# Swaps in a minibinder against a Methanococcoides DUF1801 protein

The target was a DUF1801 domain-containing protein from Methanococcoides, possibly just one domain of it. Its site spanned strands, loops and helices, mixing aromatic surfaces with charged side chains.

Target sequence: MEDEKQNIFNGLRFILSSYVPPLSVKIDESRRYDIYGTKPVQIGRTKKKDMFFAFIIIQKYHVGFYFSPIYTHKDRFDDATEELLHLLKGKSCFHIKRFNAAVFEDIRQLMDKGIKIYEEEGWV

Starting binder, 64 residues: QSRKLKILLMYLQSELDQAIYKGETKDKKEVFKIFRKYVKKNRDVFKGNEKEAKKFFKDVLEEI

Folding the sequences together gives this model.
Amino acid sequence: MEDEKQNIFNGLRFILSSYVPPLSVKIDESRRYDIYGTKPVQIGRTKKKDMFFAFIIIQKYHVGFYFSPIYTHKDRFDDATEELLHLLKGKSCFHIKRFNAAVFEDIRQLMDKGIKIYEEEGWV
Amino acid sequence: QSRKLKILLMYLQSELDQAIYKGETKDKKEVFKIFRKYVKKNRDVFKGNEKEAKKFFKDVLEEI
Repeated sequence: MEDEKQNIFNGLRFILSSYVPPLSVKIDESRRYDIYGTKPVQIGRTKKKDMFFAFIIIQKYHVGFYFSPIYTHKDRFDDATEELLHLLKGKSCFHIKRFNAAVFEDIRQLMDKGIKIYEEEGWV
Repeated sequence: QSRKLKILLMYLQSELDQAIYKGETKDKKEVFKIFRKYVKKNRDVFKGNEKEAKKFFKDVLEEI
């Protein structure tokens, strides 16, 4: 279980890191990897220097892939596969329990679309 | 459904998740205080969207 979760995490980190740049790394540790946009964001009266994109974290029973665009721009993801959507728990976290090349390819496609969304918003 | 609300809530969650991971935020009182601060500062974003915001924050509090 722990060895497989570490293999899943390492595979996901490899994928996410291929999008740096244009994203930037905020946390890079053996059990957590966080990536953000690079441009300021203004939302109502809140101003922040960057916008959260995604993180991965080893959790007790799974590896969590938290992916902000799936919640903020839900309408852009109507084409997501049913297999991928079954992994989605709550608003933005995919629970990944097995090393699975098809799921990893689906995650690459999420990342590609997420980057396009962040470019459109001016957040990278 | 306000995209501005969803963006603000995801930013709030990212800040809370990082603070919890680093051991900086420990209890429900601190999380609730941060949430109220965001709502107060951004009333125009939360107006008409209180149900979604309340559900989001309830889920965050239950994870603590």

All structures and effects came from computation, not from experiment. Every swap was in the binder, and each design was built from and compared with the baseline, the best design up to then.

## Helix 1 and its flanking contacts

The first design combined Arg3Lys, Lys6Asp, Met10Phe and Glu52Asp. Binder Arg3 had engaged target Thr72, His73 and Asp75, while the other three all touched target Tyr71. Predicted affinity was much lower. No reliable bound arrangement emerged, leaving the cause unresolved.

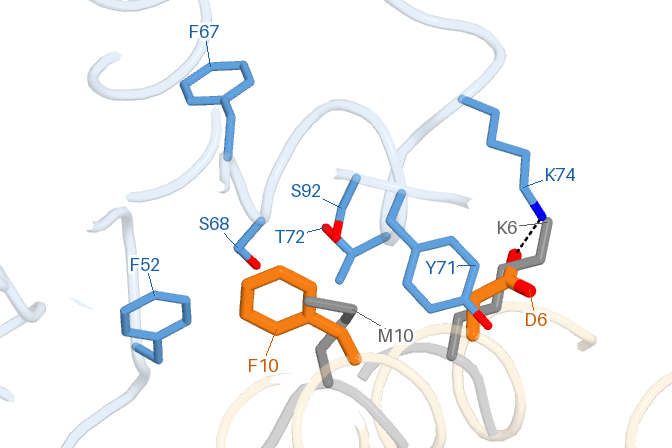
Met10Phe and Lys6Asp near target Phe52, Tyr71 and Thr72, with old side chains gray, new ones orange and target residues blue. Dashes in these pictures mark polar contacts in a single prediction; the text follows the consensus of the predictions, so the two can differ.

Gln18Trp replaced a hydrogen-bond partner of target Asp34 and Tyr36, and Lys41Asp a contact with target Arg45. Predicted affinity fell. The tryptophan lay against target Lys26 instead and the aspartate only grazed Arg45, so the lost polar fit may have mattered.

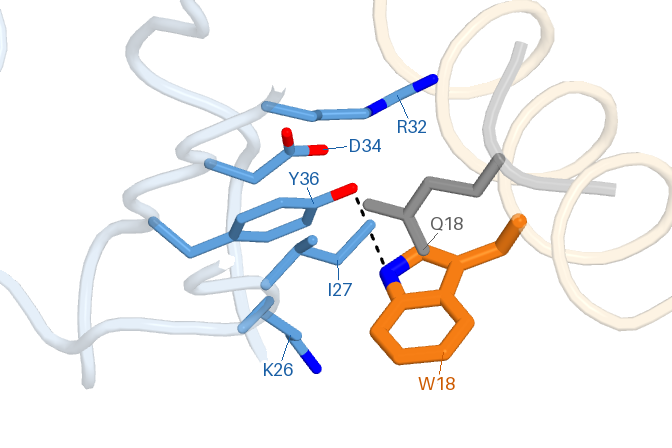
Gln18Trp beside target Lys26, Asp34 and Tyr36.

Asp17Ser changed a residue resting on target Phe55. Predicted affinity was higher, and this became the baseline. Serine kept that contact and hydrogen-bonded to target Arg32. A small neutral group probably suited the aromatic neighbor better than a carboxylate, which is costly to strip of water.

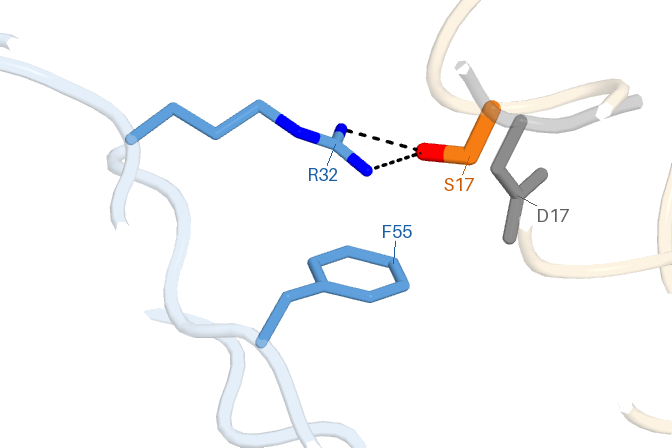
Asp17Ser with target Arg32 and Phe55.

Lys6Phe, Leu8Val, Tyr21Ser and Glu63Arg came together. The original residues had touched, respectively, target Tyr71 and Thr72, Ile43, Glu29 and Arg32, and Tyr66 and His95. Predicted affinity dropped steeply. The binder could not be placed with confidence, and no single swap could be blamed.

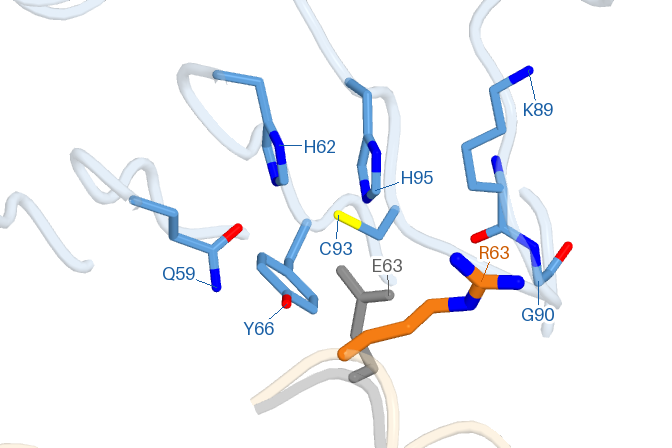
Glu63Arg near target Tyr66 and His95.

Leu9Phe enlarged a side chain that only brushed target Tyr71. Predicted affinity was about unchanged, so leucine stayed. The ring reached Tyr71, but binder Phe56 lost touch with it, perhaps offsetting the gain.

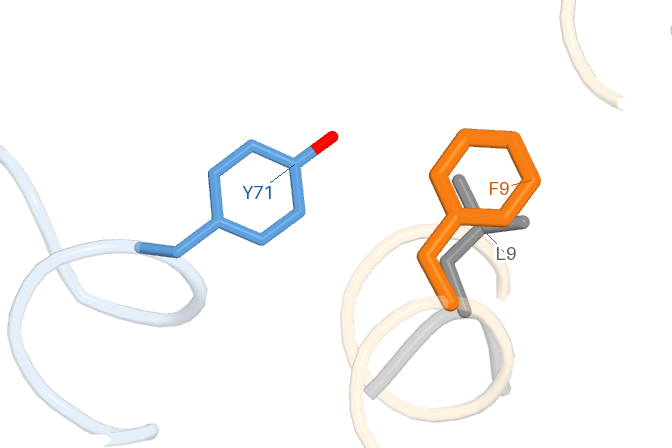
Leu9Phe next to target Tyr71.

The next design carried Ser17Leu, Lys40Arg, Lys41Trp and Phe56Tyr. Binder Ser17 had bonded to target Arg32 and Phe56 lay against target Tyr71 and Lys91, while the lysines made little or no contact. The result was a much lower predicted affinity. Leucine touched target Phe55 and Tyr66 but could not keep the hydrogen bond, and binder Tyr11 lost contacts, both plausible costs.

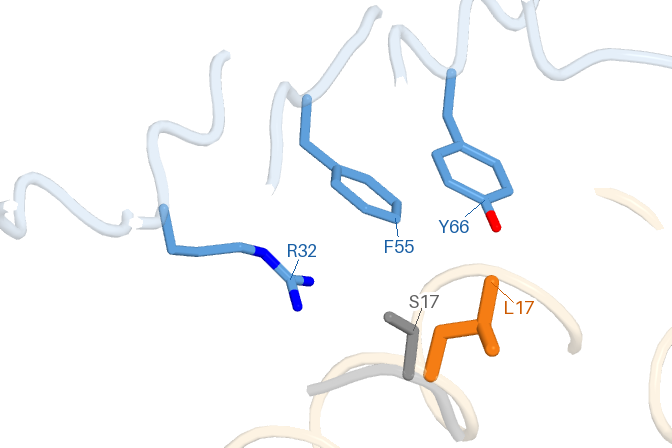
Ser17Leu among target Arg32, Phe55 and Tyr66.

## The target's Lys48 and Lys91 flanks

Tyr11Asp was joined by Asp59Glu, Glu63Asn and Ile64Gln. Binder Tyr11 had touched target Ile43, Lys48, Asp50 and Met51, Asp59 had no stable partner, and Glu63 and Ile64 met target Tyr66. Predicted affinity rose, and all four entered the baseline. Asp11 formed a salt bridge with target Lys48 and the longer Glu59 with target Lys91, while Asn63's backbone bonded to target Gln59. Charge pairing may have helped, though no swap was isolated.

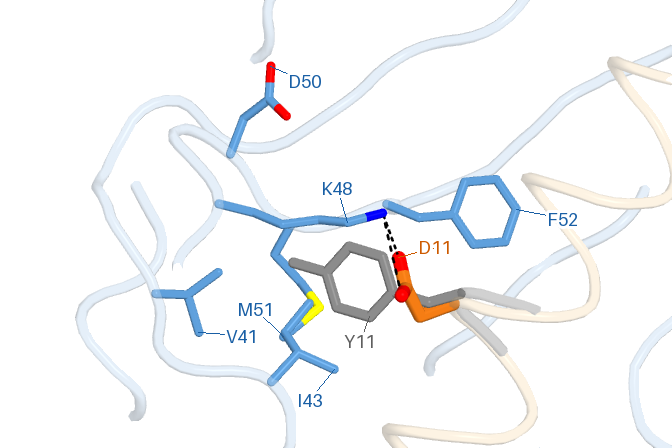
Tyr11Asp near target Ile43, Lys48 and Met51.

Ile7Gly, Ser17Asp, Gln18Leu and Phe56Thr followed. Binder Ile7 had nestled among target Ile43, Met51, Thr72 and Trp123, Ser17 and Gln18 supplied hydrogen bonds, and Phe56 touched target Lys91. Predicted affinity was far lower. Those bonds vanished and positions 7, 18 and 56 scarcely reached the target. Glycine, which removes hydrophobic packing and destabilizes helices, was one likely contributor.

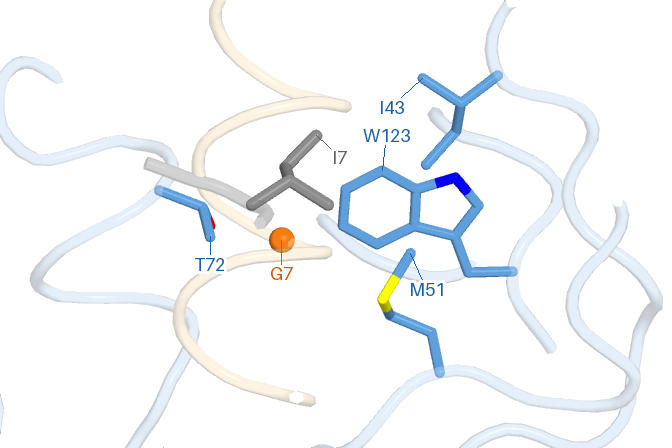
Ile7Gly with target Ile43, Met51, Thr72 and Trp123.

Leu8Ile altered a contact with target Ile43. Predicted affinity held level, and the swap was not kept. Isoleucine also touched target Gly44, but the two similar hydrocarbons seemed interchangeable.

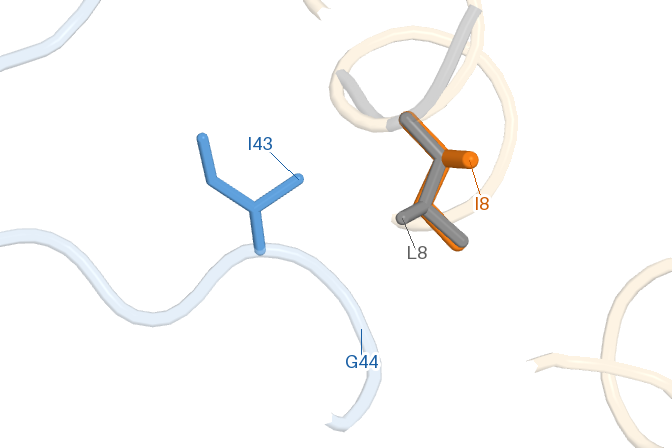
Leu8Ile beside target Ile43 and Gly44.

Glu52Asp shortened a residue in marginal contact with target Lys91. It left predicted affinity essentially the same and was set aside. Aspartate had no stable partner, suggesting the original contact mattered little.

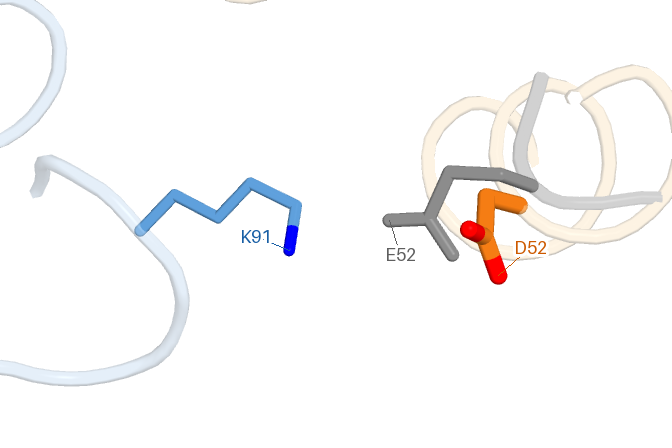
Glu52Asp near target Lys91.

Met10Ile changed a residue against target Ser68, Tyr71, Thr72 and Ser92, while Glu15Met replaced a salt-bridge partner of target Lys48. With predicted affinity similar, the baseline stood. Isoleucine traded Ser92 for target Phe52, and the salt bridge disappeared. Either both swaps were mild or their effects cancelled.

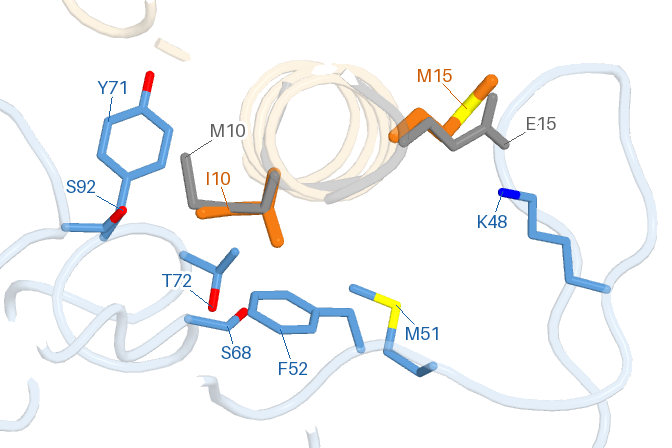
Met10Ile and Glu15Met with target Lys48, Phe52 and Tyr71.

## The aromatic faces around target Phe52 and Tyr71

Lys6Arg and Ser14Lys replaced residues resting on target Tyr71 and Thr72, and on target Phe52, respectively. Predicted affinity was much lower. Arg6 bonded to the backbone of Tyr71 and Thr72, and Lys14 paired with target Asp34, but binder Arg3 lost its bond to Thr72 and Gln13 its contacts with target Tyr66 and Ser92. The new interactions may have displaced better ones.

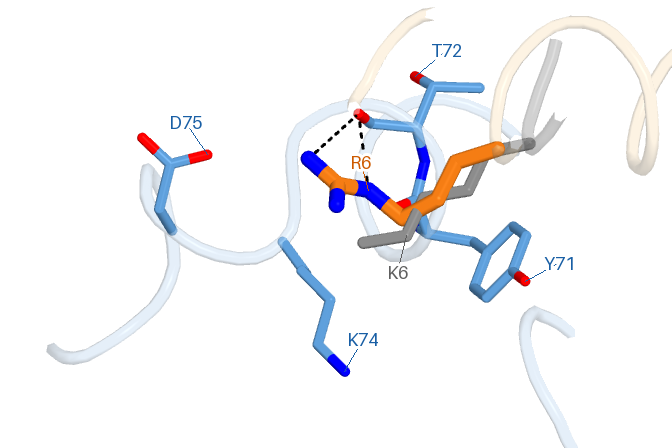
Lys6Arg near target Tyr71, Thr72 and Lys74.

Gln18His and Phe56Tyr came next, where glutamine had bonded to target Asp34 and Tyr36 and phenylalanine touched target Lys91. Predicted affinity declined. Tyrosine kept its contact, whereas histidine lay on target Ile27 without either bond, making position 18 the likelier cause.

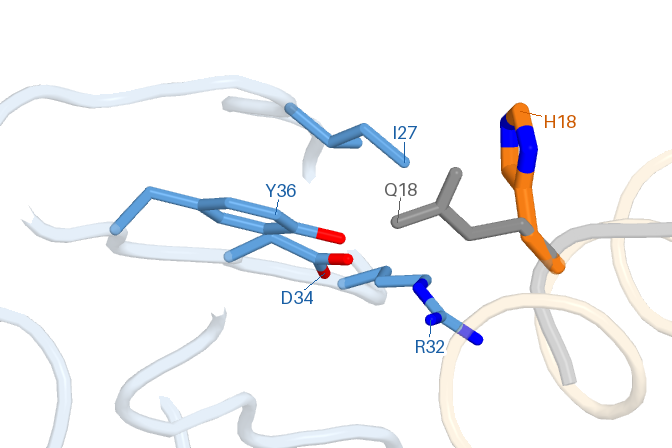
Gln18His with target Ile27, Asp34 and Tyr36.

Phe56Asp alone put an acid in place of the ring against target Lys91. This design had lower predicted affinity, despite a salt bridge to Lys91 and a hydrogen bond to target Tyr71. The contacts did not explain it, though the ring may have supported the binder's own fold.

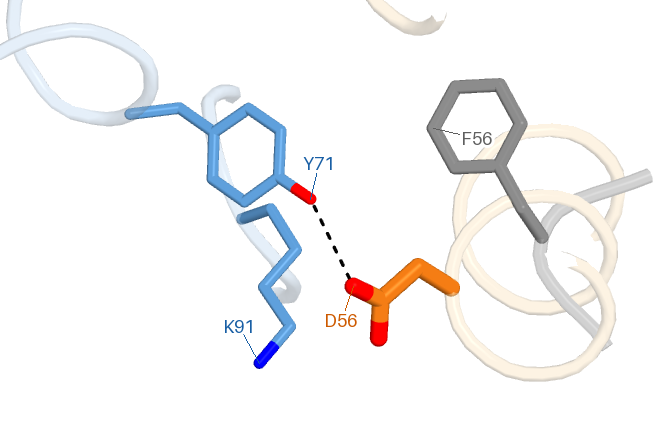
Phe56Asp with target Tyr71 and Lys91.

Ser14Arg lengthened the residue on target Phe52, and Lys22Arg changed one with no stable partner. Predicted affinity was higher, and both joined the baseline. Arg14 lay against target Tyr36, Phe52 and Phe55 and hydrogen-bonded to Tyr36, while Arg22 paired with target Glu29. Arginine's flat charged group can stack on aromatic rings in a way lysine cannot, though neither swap was tested alone.

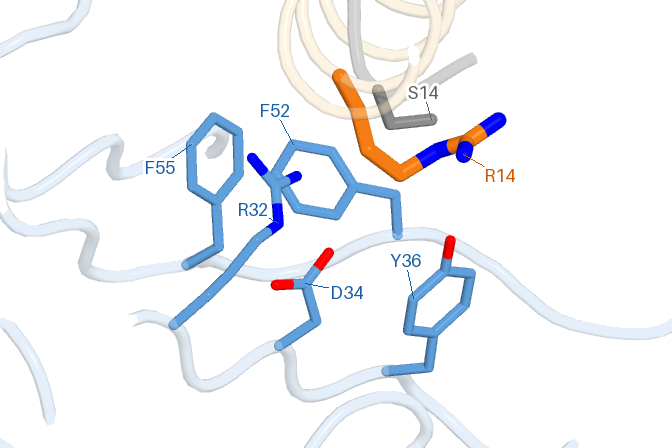
Ser14Arg among target Tyr36, Phe52 and Phe55.

## The helix 1 tip at target Thr72 and His73

Arg3Asn, Leu9Trp, Gln13His and Tyr38Phe were combined. Binder Arg3 had engaged target Thr72, His73 and Glu121, Leu9 touched target Tyr71, Gln13 bonded to target Ser92, and Tyr38 grazed target Lys48. Predicted affinity fell sharply. Asparagine hardly reached its neighbors, histidine lost the Ser92 bond, and binder Glu59 parted from target Lys91, so several losses may have added up.

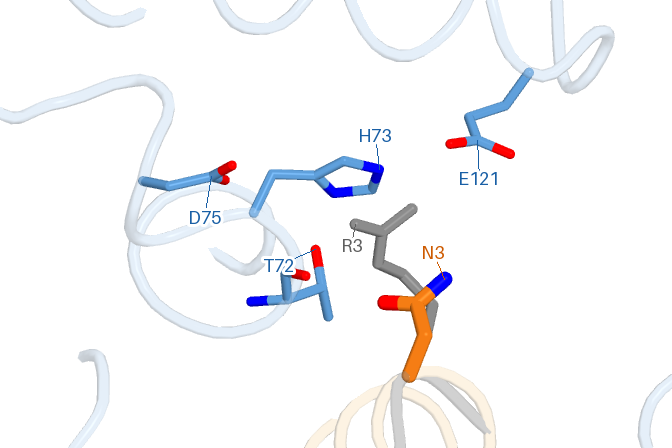
Arg3Asn near target Thr72, His73 and Glu121.

Arg3Gln changed the same arginine, alongside Lys4Tyr at a contact with target Ile43. Predicted affinity showed no clear change, and neither was kept. Glutamine retained only the bond to target Thr72's backbone, while tyrosine covered Ile43 and Gly44. Arginine's charge may have been dispensable, or the ring compensated.

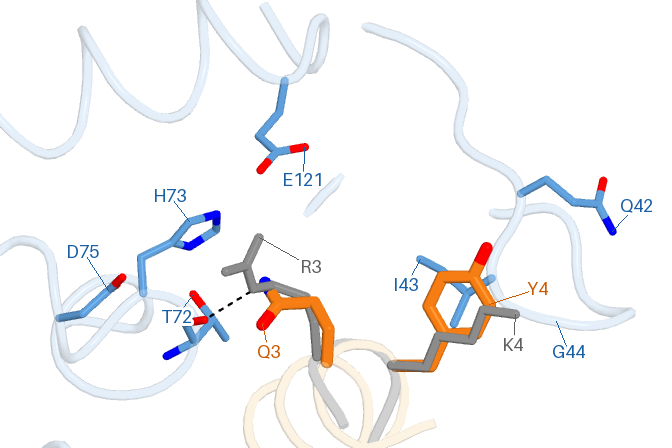
Arg3Gln and Lys4Tyr with target Ile43, Gly44 and Thr72.

Another design combined Arg3Asn, Met10Asn, Asp11Tyr and Arg22Tyr. Binder Arg3, Asp11 and Arg22 had paired with target Glu121, Lys48 and Glu29, and Met10 touched target Ser68, Tyr71 and Ser92. Predicted affinity was lower, and the baseline stayed. Asn10 and Tyr11 made new hydrogen bonds, which apparently did not repay the lost salt bridges.

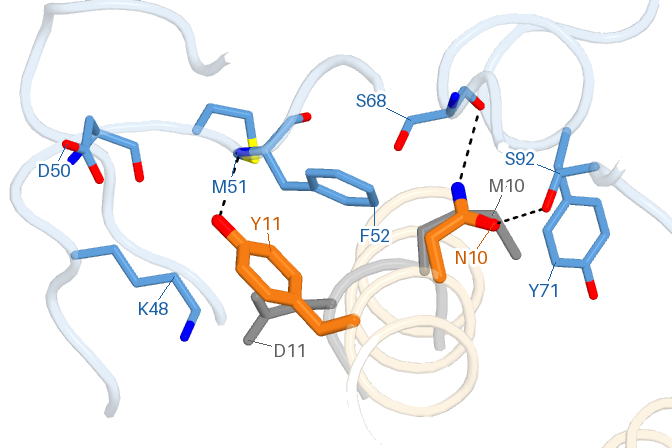
Met10Asn and Asp11Tyr near target Lys48, Phe52 and Ser68.

## What the target wants from a binder

The best design carried Tyr11Asp, Ser14Arg, Asp17Ser, Lys22Arg, Asp59Glu, Glu63Asn and Ile64Gln. Its predicted affinity was much higher than the starting binder's, and its interface was modelled confidently.

Final binder: QSRKLKILLMDLQRELSQAIYRGETKDKKEVFKIFRKYVKKNRDVFKGNEKEAKKFFKEVLENQ

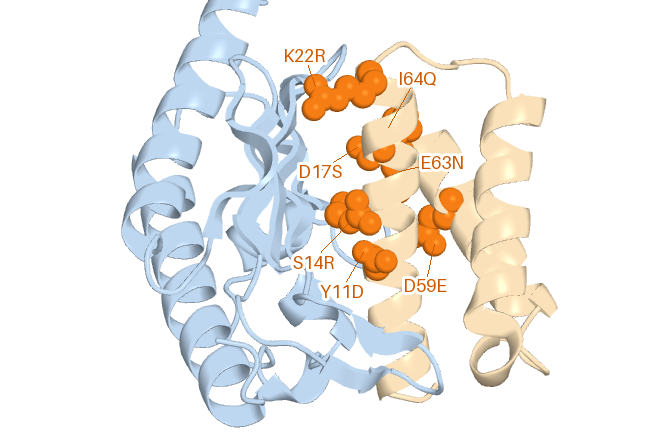
The final complex, with the target pale blue, the binder pale orange and side chains changed from the start as orange spheres.

Binder helix 1 carried most of the interface. The predictions favored hydrophobic side chains at position 7, against target Met51 and Trp123, and at position 10, beside target Tyr71. They favored arginine at 14 over the target's aromatic cluster and serine at 17 beside target Arg32, the only gain traced to a single swap. Around these, they favored acids at 11 and 59 for target Lys48 and Lys91, arginine at 22 for target Glu29, and a long polar residue at 3 to reach target Thr72.

The predictions also favored keeping binder Lys6, Gln13, Gln18 and Tyr21, although these were changed only in combinations and Gln18's hydrogen bonds were absent from the final model. They argued against aspartate at 17 or in place of Phe56 and, less directly, against glycine at 7 and asparagine at 3. Extra contacts alone were a poor guide, since several designs gained bonds and still had lower predicted affinity.